# Fitting a nanobody to an acyl carrier protein

A methionine on a helix of the target, the acyl carrier protein of *Owenweeksia hongkongensis*, nestles among the starting nanobody's hydrophobic side chains. A glutamate and an arginine farther along offer charged partners. None of these binders has been made or assayed; all structures and outcomes are computed.

Target: MSPAEVSEELLKFIQENLVDASLELTSKTDLHNVAGIDSMAMVEIILFIERKFGVSFSDDELNPKIFISVEVLSEAVLTHD

Starting binder: QVKLEESGGGLVQAGGSLRLSCAASGRSISSSNVGWFRQTPGKERELVAAIFSDGSVTHYADSVKGRFTISRDNAKSTVYLQMNSLKPEDTAVYYCAALSGSPYGYYWGPGTQVTVSS

Numbering runs sequentially along each chain, without an antibody scheme. Swapped residues always belong to the binder. Each round alters the baseline, the best design so far, and its swaps carry forward only if the variant improves on it.

## Round 1

Phe52 in CDR2 touches target Arg51. In CDR3, Leu99 meets target Met40, Val43 and Glu44, while the Ser100 and Gly101 backbones hydrogen-bond to that glutamate. With Phe52Trp + Leu99Tyr + Ser100Asp + Gly101His, does binding drop?

Result: No, predicted binding climbs, making this the baseline. Trp52 spans target Leu47, Phe48 and Arg51. Tyr99 and His101 hydrogen-bond to target Asn17, while Asp100 has no steady partner. Larger rings probably cover more surface, though no single swap can be credited.

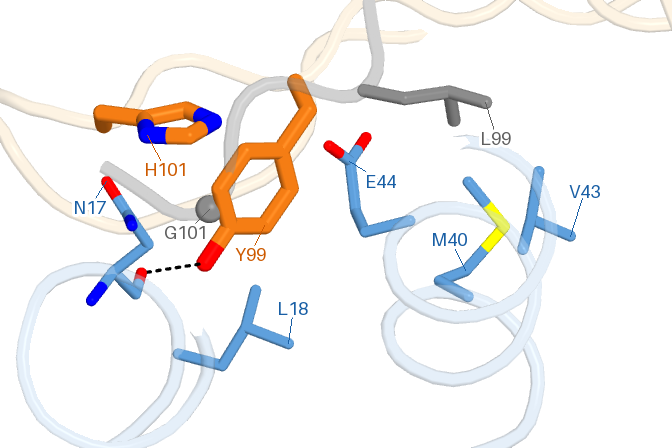
Leu99Tyr + Gly101His, old side chains gray and new ones orange, with target Asn17, Leu18, Met40, Val43 and Glu44 in blue. Throughout, dashed lines are the polar contacts of just the one model drawn; the text counts only contacts that most of the models share.

## Round 2

Asp54 forms a salt bridge, and Ser56 a hydrogen bond, with target Arg51. In CDR3, Tyr104 touches target Asn17, and Tyr106 bonds to the target backbone at Met40 and Ala41. Does Asp54Gln + Ser56Asp + Tyr104Phe + Tyr106Trp improve recognition?

Result: No, modelled recognition worsens. The salt bridge moves to Asp56, and Trp106 loses the bond to target Ala41. New nonpolar contacts with target Leu18 and Val43 apparently fail to compensate.

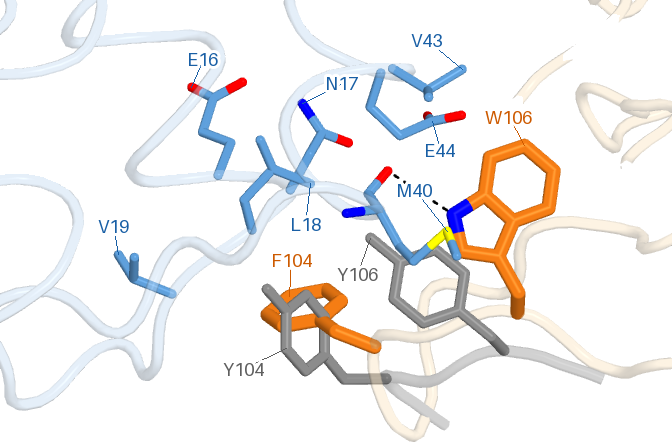
Tyr104Phe + Tyr106Trp with target Asn17, Leu18, Met40 and Val43.

## Round 3

Asp54 pairs with target Arg51, and His101 hydrogen-bonds to target Asn17. Would Asp54Glu + His101Phe damage the interface?

Result: Yes, predicted binding suffers badly. Glu54 only grazes the arginine, and Phe101 touches target Phe13 and Asn17 without a hydrogen bond. Keeping the charge or the ring may not suffice when polar bonds are lost.

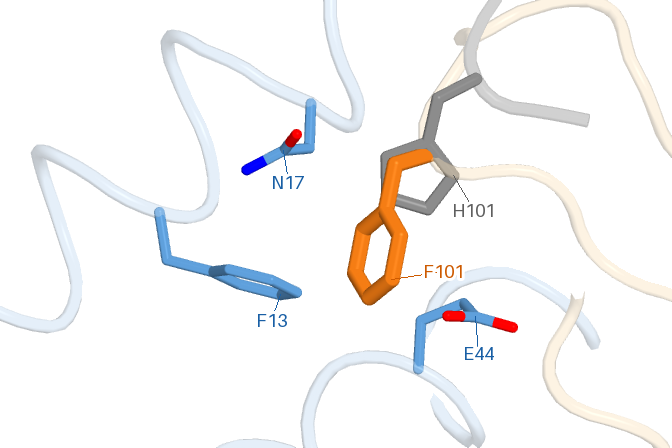
His101Phe with target Phe13, Asn17 and Glu44.

## Round 4

Asp54 and Ser56 hold target Arg51, while Tyr104 rests against target Asn17. Consider Asp54Tyr + Ser56Asp + Tyr104Gln: does binding fall?

Result: Yes, computed binding falls sharply. Neither new CDR2 residue keeps a steady contact, and Gln104 merely skims the target around Asn17. Leaving the arginine without these polar partners is a likely cost.

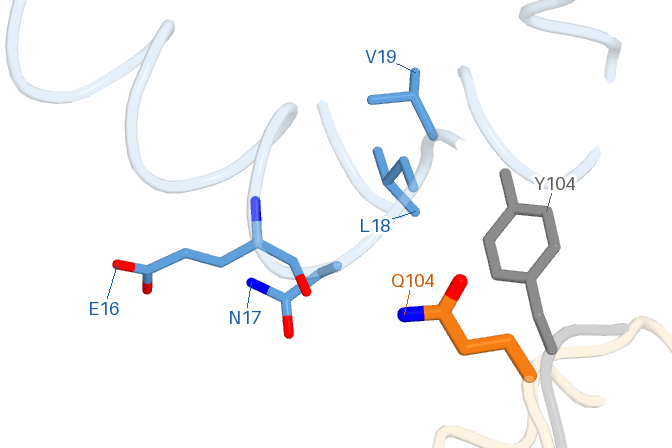
Tyr104Gln with target Glu16, Asn17, Leu18 and Val19.

## Round 5

Asn33 in CDR1 hydrogen-bonds to target Glu44 and lies against target Leu47, which Ile51 and Thr58 in CDR2 only brush. Does Asn33Leu + Ile51Tyr + Thr58Val bring better recognition?

Result: No, predicted recognition is far worse, and the binder cannot be placed reliably. Leucine's side chain cannot hydrogen-bond to the glutamate, which may contribute.

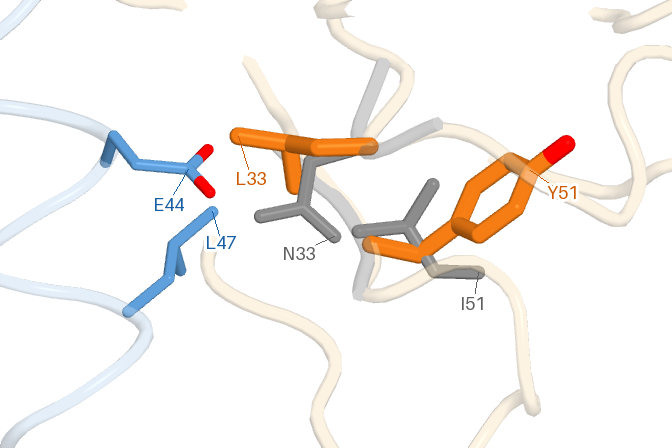
Asn33Leu + Ile51Tyr with target Glu44 and Leu47.

## Round 6

Ile51 and Thr58 graze target Leu47, and Val57 lies against target Glu50 and Arg51. Tyr99 meets target Asn17, Leu18 and Glu44. Would Ile51Ala + Val57Gly + Thr58Asn + Tyr99Gln harm the interface?

Result: Yes, binding is expected to suffer greatly. No dependable complex emerges, perhaps because both loops give up nonpolar surface and glycine loosens CDR2.

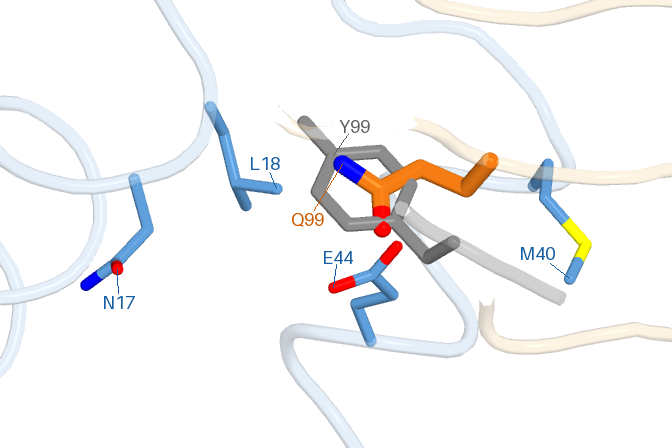
Tyr99Gln with target Asn17, Leu18, Met40 and Glu44.

## Round 7

Ile51 brushes target Leu47, and Asp54 pairs with target Arg51. Tyr104 meets target Asn17, and Tyr106 bonds to target Met40 and Ala41. Judge Ile51Val + Asp54Glu + Tyr104Phe + Tyr106Ile: does binding drop?

Result: Yes, modelled binding drops steeply, leaving the binder's position uncertain. Asp54Glu again accompanies a large loss, but removing Tyr106's hydrogen bonds could matter too.

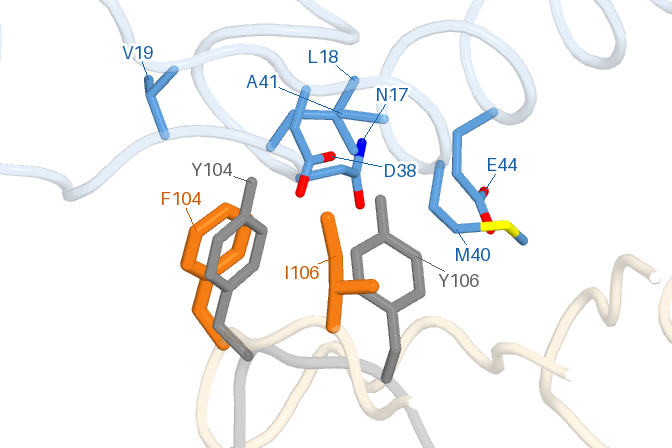
Tyr104Phe + Tyr106Ile with target Asn17, Asp38, Met40 and Ala41.

## Round 8

Ile51 and Thr58 lightly touch target Leu47, and Thr58 also grazes target Glu50. Does Ile51Leu + Thr58Asn enhance recognition?

Result: No, predicted recognition worsens. Both replacements still brush the leucine, while binder Asn33 sits less snugly against target Glu44. These small contact changes do not clearly explain the loss.

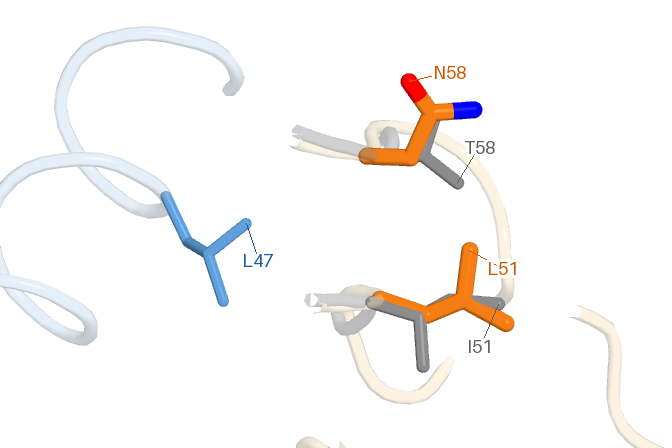
Ile51Leu + Thr58Asn with target Leu47.

## Round 9

Val57 rests against target Glu50 and Arg51, and Tyr104 against target Asn17. Would Val57Asp + Tyr104Leu weaken the interface?

Result: Yes, computed binding suffers heavily, with no trustworthy arrangement of the pair. Aspartate may be repelled by target Glu50, though the lost tyrosine could also contribute.

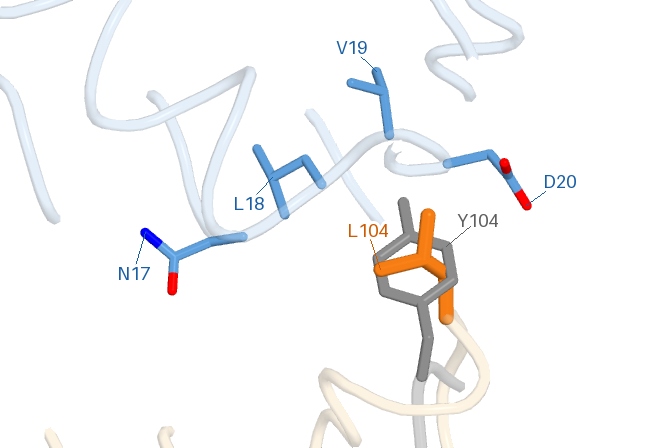
Tyr104Leu with target Asn17, Leu18, Val19 and Asp20.

## Round 10

Tyr99 and His101 both hydrogen-bond to target Asn17, and Tyr99 also touches target Leu18 and Glu44. With Tyr99Phe + His101Trp, does binding decline?

Result: No, predicted binding rises, and both swaps join the baseline. Phe99 lies against target Met40, Val43 and Glu44. Trp101 touches target Phe13 and Asn17 and bonds to Glu44. Binder Tyr104 gains hydrogen bonds to target Asp38 and the Ala41 backbone. Shedding the hydroxyl may let ring 99 settle on the helix's nonpolar patch.

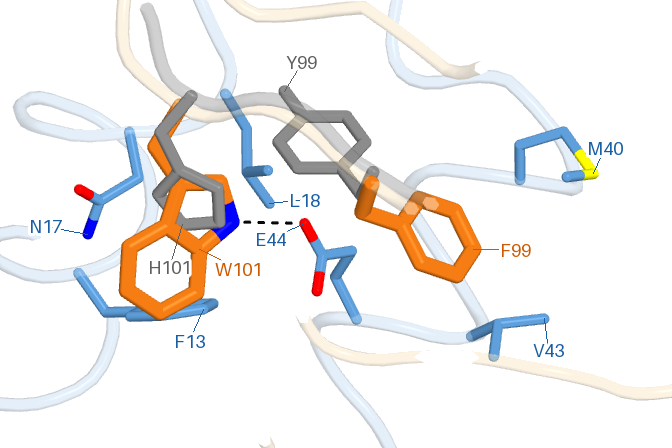
Tyr99Phe + His101Trp with target Phe13, Asn17, Met40, Val43 and Glu44.

## Round 11

Ile51 grazes target Leu47, while Trp52 spans target Phe13, Leu47, Phe48 and Arg51. Phe99 covers target Met40, Val43 and Glu44, and Tyr104 bonds to target Asp38 and Ala41. Does Ile51Leu + Trp52Phe + Phe99Arg + Tyr104Trp improve recognition?

Result: No, modelled recognition is much worse. Arg99 gains a salt bridge to target Glu44, but binder Trp101 loses that partner. Phe52 misses both target phenylalanines, and Trp104 lacks the tyrosine's bonds. The new charge pair seemingly cannot repay these losses.

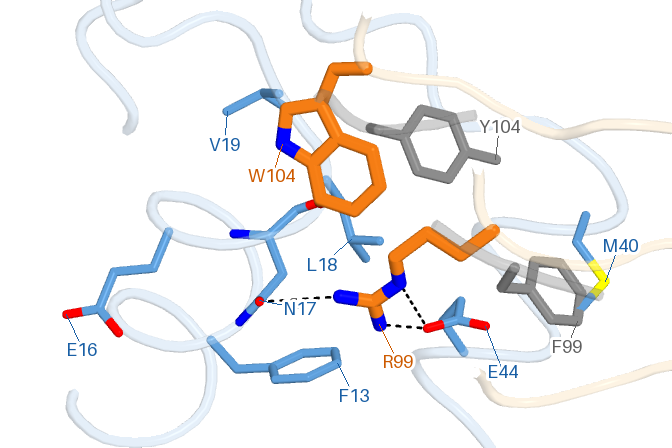
Phe99Arg + Tyr104Trp with target Asn17, Leu18, Met40 and Glu44.

## Round 12

Asn33 hydrogen-bonds to target Glu44, and Thr58 skims target Leu47 and Glu50. Would Asn33Asp + Thr58Ile damage the interface?

Result: Yes, predicted binding suffers severely, and no reliable placement is found. Replacing a hydrogen-bond donor with a negative charge beside the glutamate is a plausible cause.

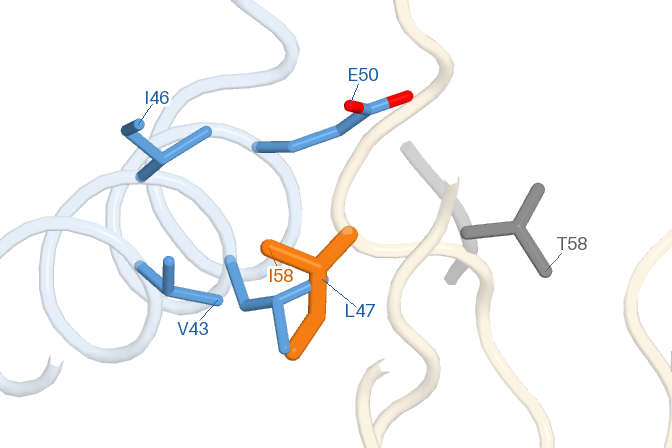
Thr58Ile, overlaid on the earlier design's pose, with target Val43, Ile46, Leu47 and Glu50.

## Round 13

In CDR3, Ala97 just reaches target Met40, Trp101 meets target Phe13, Asn17 and Glu44, and Ser102 has no steady partner. Consider Ala97Leu + Trp101His + Ser102Asp: does binding drop?

Result: No, computed binding climbs, and this becomes the baseline. Leu97 presses against the methionine, and His101 hydrogen-bonds to target Asn17 and Glu44. Fuller packing and this polar bridge may both help. Asp102 makes no steady contact, so its role is unexplained.

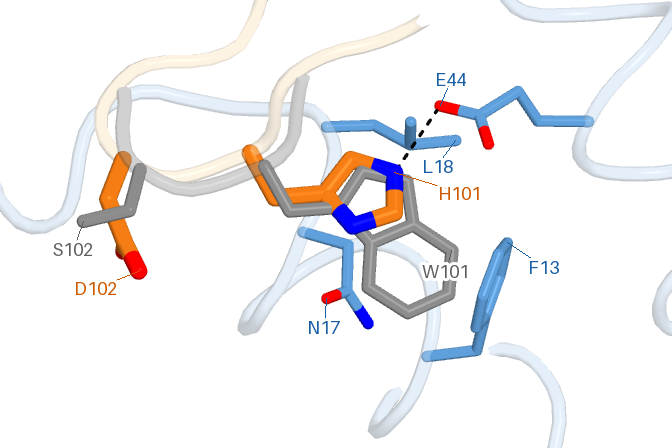
Trp101His + Ser102Asp with target Phe13, Asn17, Leu18 and Glu44.

## Round 14

Ser56 now only brushes target Arg51, while His101 links target Asn17 and Glu44. Does Ser56Ile + His101Ile give better recognition?

Result: No, predicted recognition worsens greatly, and the complex becomes uncertain. Isoleucine cannot reproduce histidine's side-chain hydrogen bonds, which probably matters.

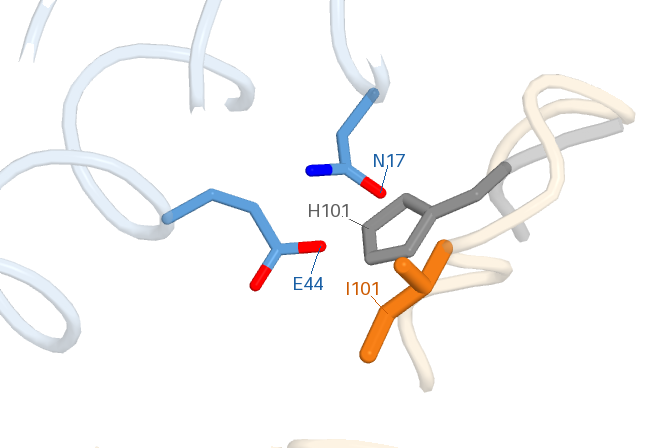
His101Ile with target Asn17 and Glu44.

## Round 15

Trp52 covers the patch around target Phe48, Val57 meets target Glu50 and Arg51, and Thr58 grazes target Leu47 and Glu50. Would Trp52Lys + Val57Ile + Thr58Asp harm the interface?

Result: Yes, modelled binding suffers badly, and the binder sits differently. Lys52 and Ile57 find no lasting partners, while Asp58 lands near the like-charged target Asp38. Lysine probably suits neither the nonpolar patch nor the adjoining arginine.

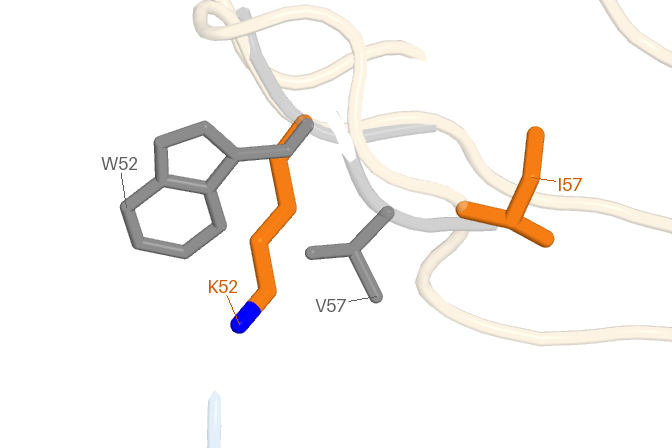
Trp52Lys + Val57Ile, with the old binder overlaid on the variant's pose and no target residue drawn.

## Round 16

Trp52 and Val57 both touch target Arg51, His101 links target Asn17 and Glu44, and Tyr104 meets target Leu18, Asp38 and Ala41. Judge Trp52Leu + Val57Ser + His101Gly + Tyr104Ser: does binding fall?

Result: Yes, predicted binding plunges, with no convincing fit. Every side chain shrinks, likely stripping away packing and hydrogen bonds together.

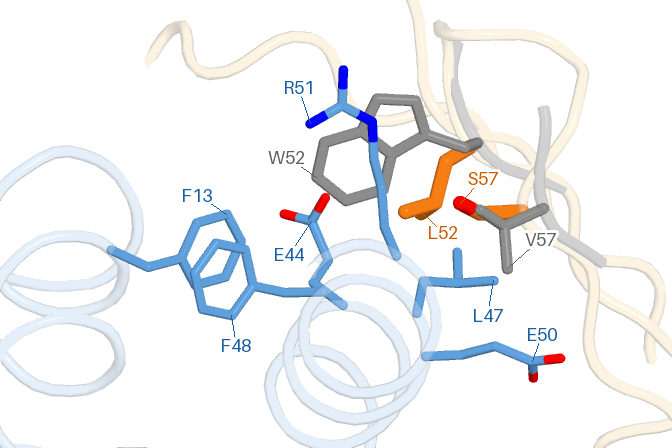
Trp52Leu + Val57Ser, overlaid on the earlier design's pose, with target Phe13, Leu47, Phe48, Glu50 and Arg51.

## Round 17

Trp52 covers the patch around target Phe48, and Tyr104 bonds to target Asp38 and Ala41. Phe99 and Tyr106 touch target Met40, with Phe99 also beside target Glu44. Does Trp52Ser + Phe99Glu + Tyr104Phe + Tyr106Leu improve recognition?

Result: No, computed recognition is far poorer, and the binder's placement is unresolved. Lost aromatic surface and repulsion between Glu99 and target Glu44 are plausible causes.

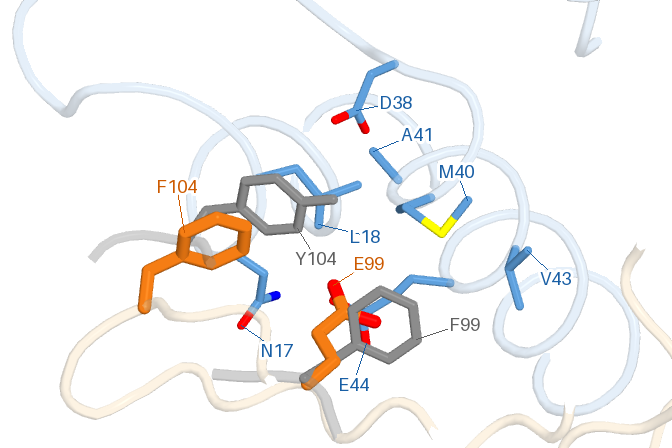
Phe99Glu + Tyr104Phe, overlaid on the earlier design's pose, with target Asp38, Met40, Ala41 and Glu44.

## Round 18

Val57 adjoins target Glu50 and Arg51, Tyr104 bonds to target Asp38 and Ala41, and Tyr106 touches target Met40. Would Val57Glu + Tyr104Val + Tyr106Glu weaken the interface?

Result: Yes, binding is predicted to suffer greatly, with no dependable complex. The variant loses aromatic rings and adds acids, probably a poor match for this already acidic surface.

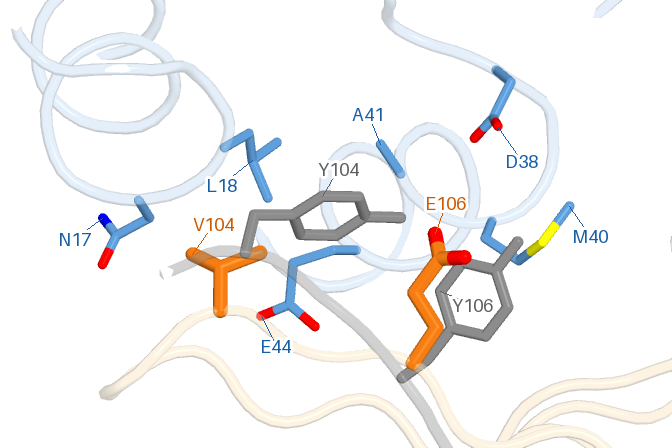
Tyr104Val + Tyr106Glu with target Leu18, Asp38, Met40, Ala41 and Glu44.

## The final design

The best design comes from round 13 and is predicted to bind far better than the start, with a confidently modelled interface. It carries Phe52Trp + Ala97Leu + Leu99Phe + Ser100Asp + Gly101His + Ser102Asp.

Final binder: QVKLEESGGGLVQAGGSLRLSCAASGRSISSSNVGWFRQTPGKERELVAAIWSDGSVTHYADSVKGRFTISRDNAKSTVYLQMNSLKPEDTAVYYCLAFDHDPYGYYWGPGTQVTVSS

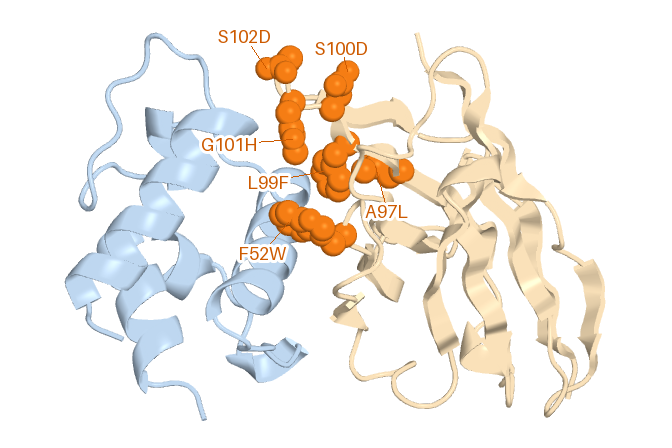
The whole final complex, target pale blue and binder pale orange, with side chains that differ from the start as orange spheres.

## What this target wants

Because swaps always came in groups, preferences at single positions are inferences. The predictions favor a hydrophobic enclosure for target Met40, built from binder Leu97, Phe99 and Tyr106 with framework Phe37 and Trp108. They also favor a broad ring, binder Trp52, across target Phe13, Leu47, Phe48 and Arg51.

Around these patches, they favor well-placed polar partners: binder Asn33 for target Glu44, binder His101 between target Asn17 and Glu44, binder Tyr104 for target Asp38 and Ala41, and the short acid of binder Asp54 for target Arg51.

On the binder, the predictions argue against acids at 33, 57, 99 or 106, smaller side chains at 52 or 104, and side chains unable to hydrogen-bond at 101. They also favor leaving its Ile51, Val57 and Thr58 alone, since every variant that changed them fared worse, even where the original contact was faint.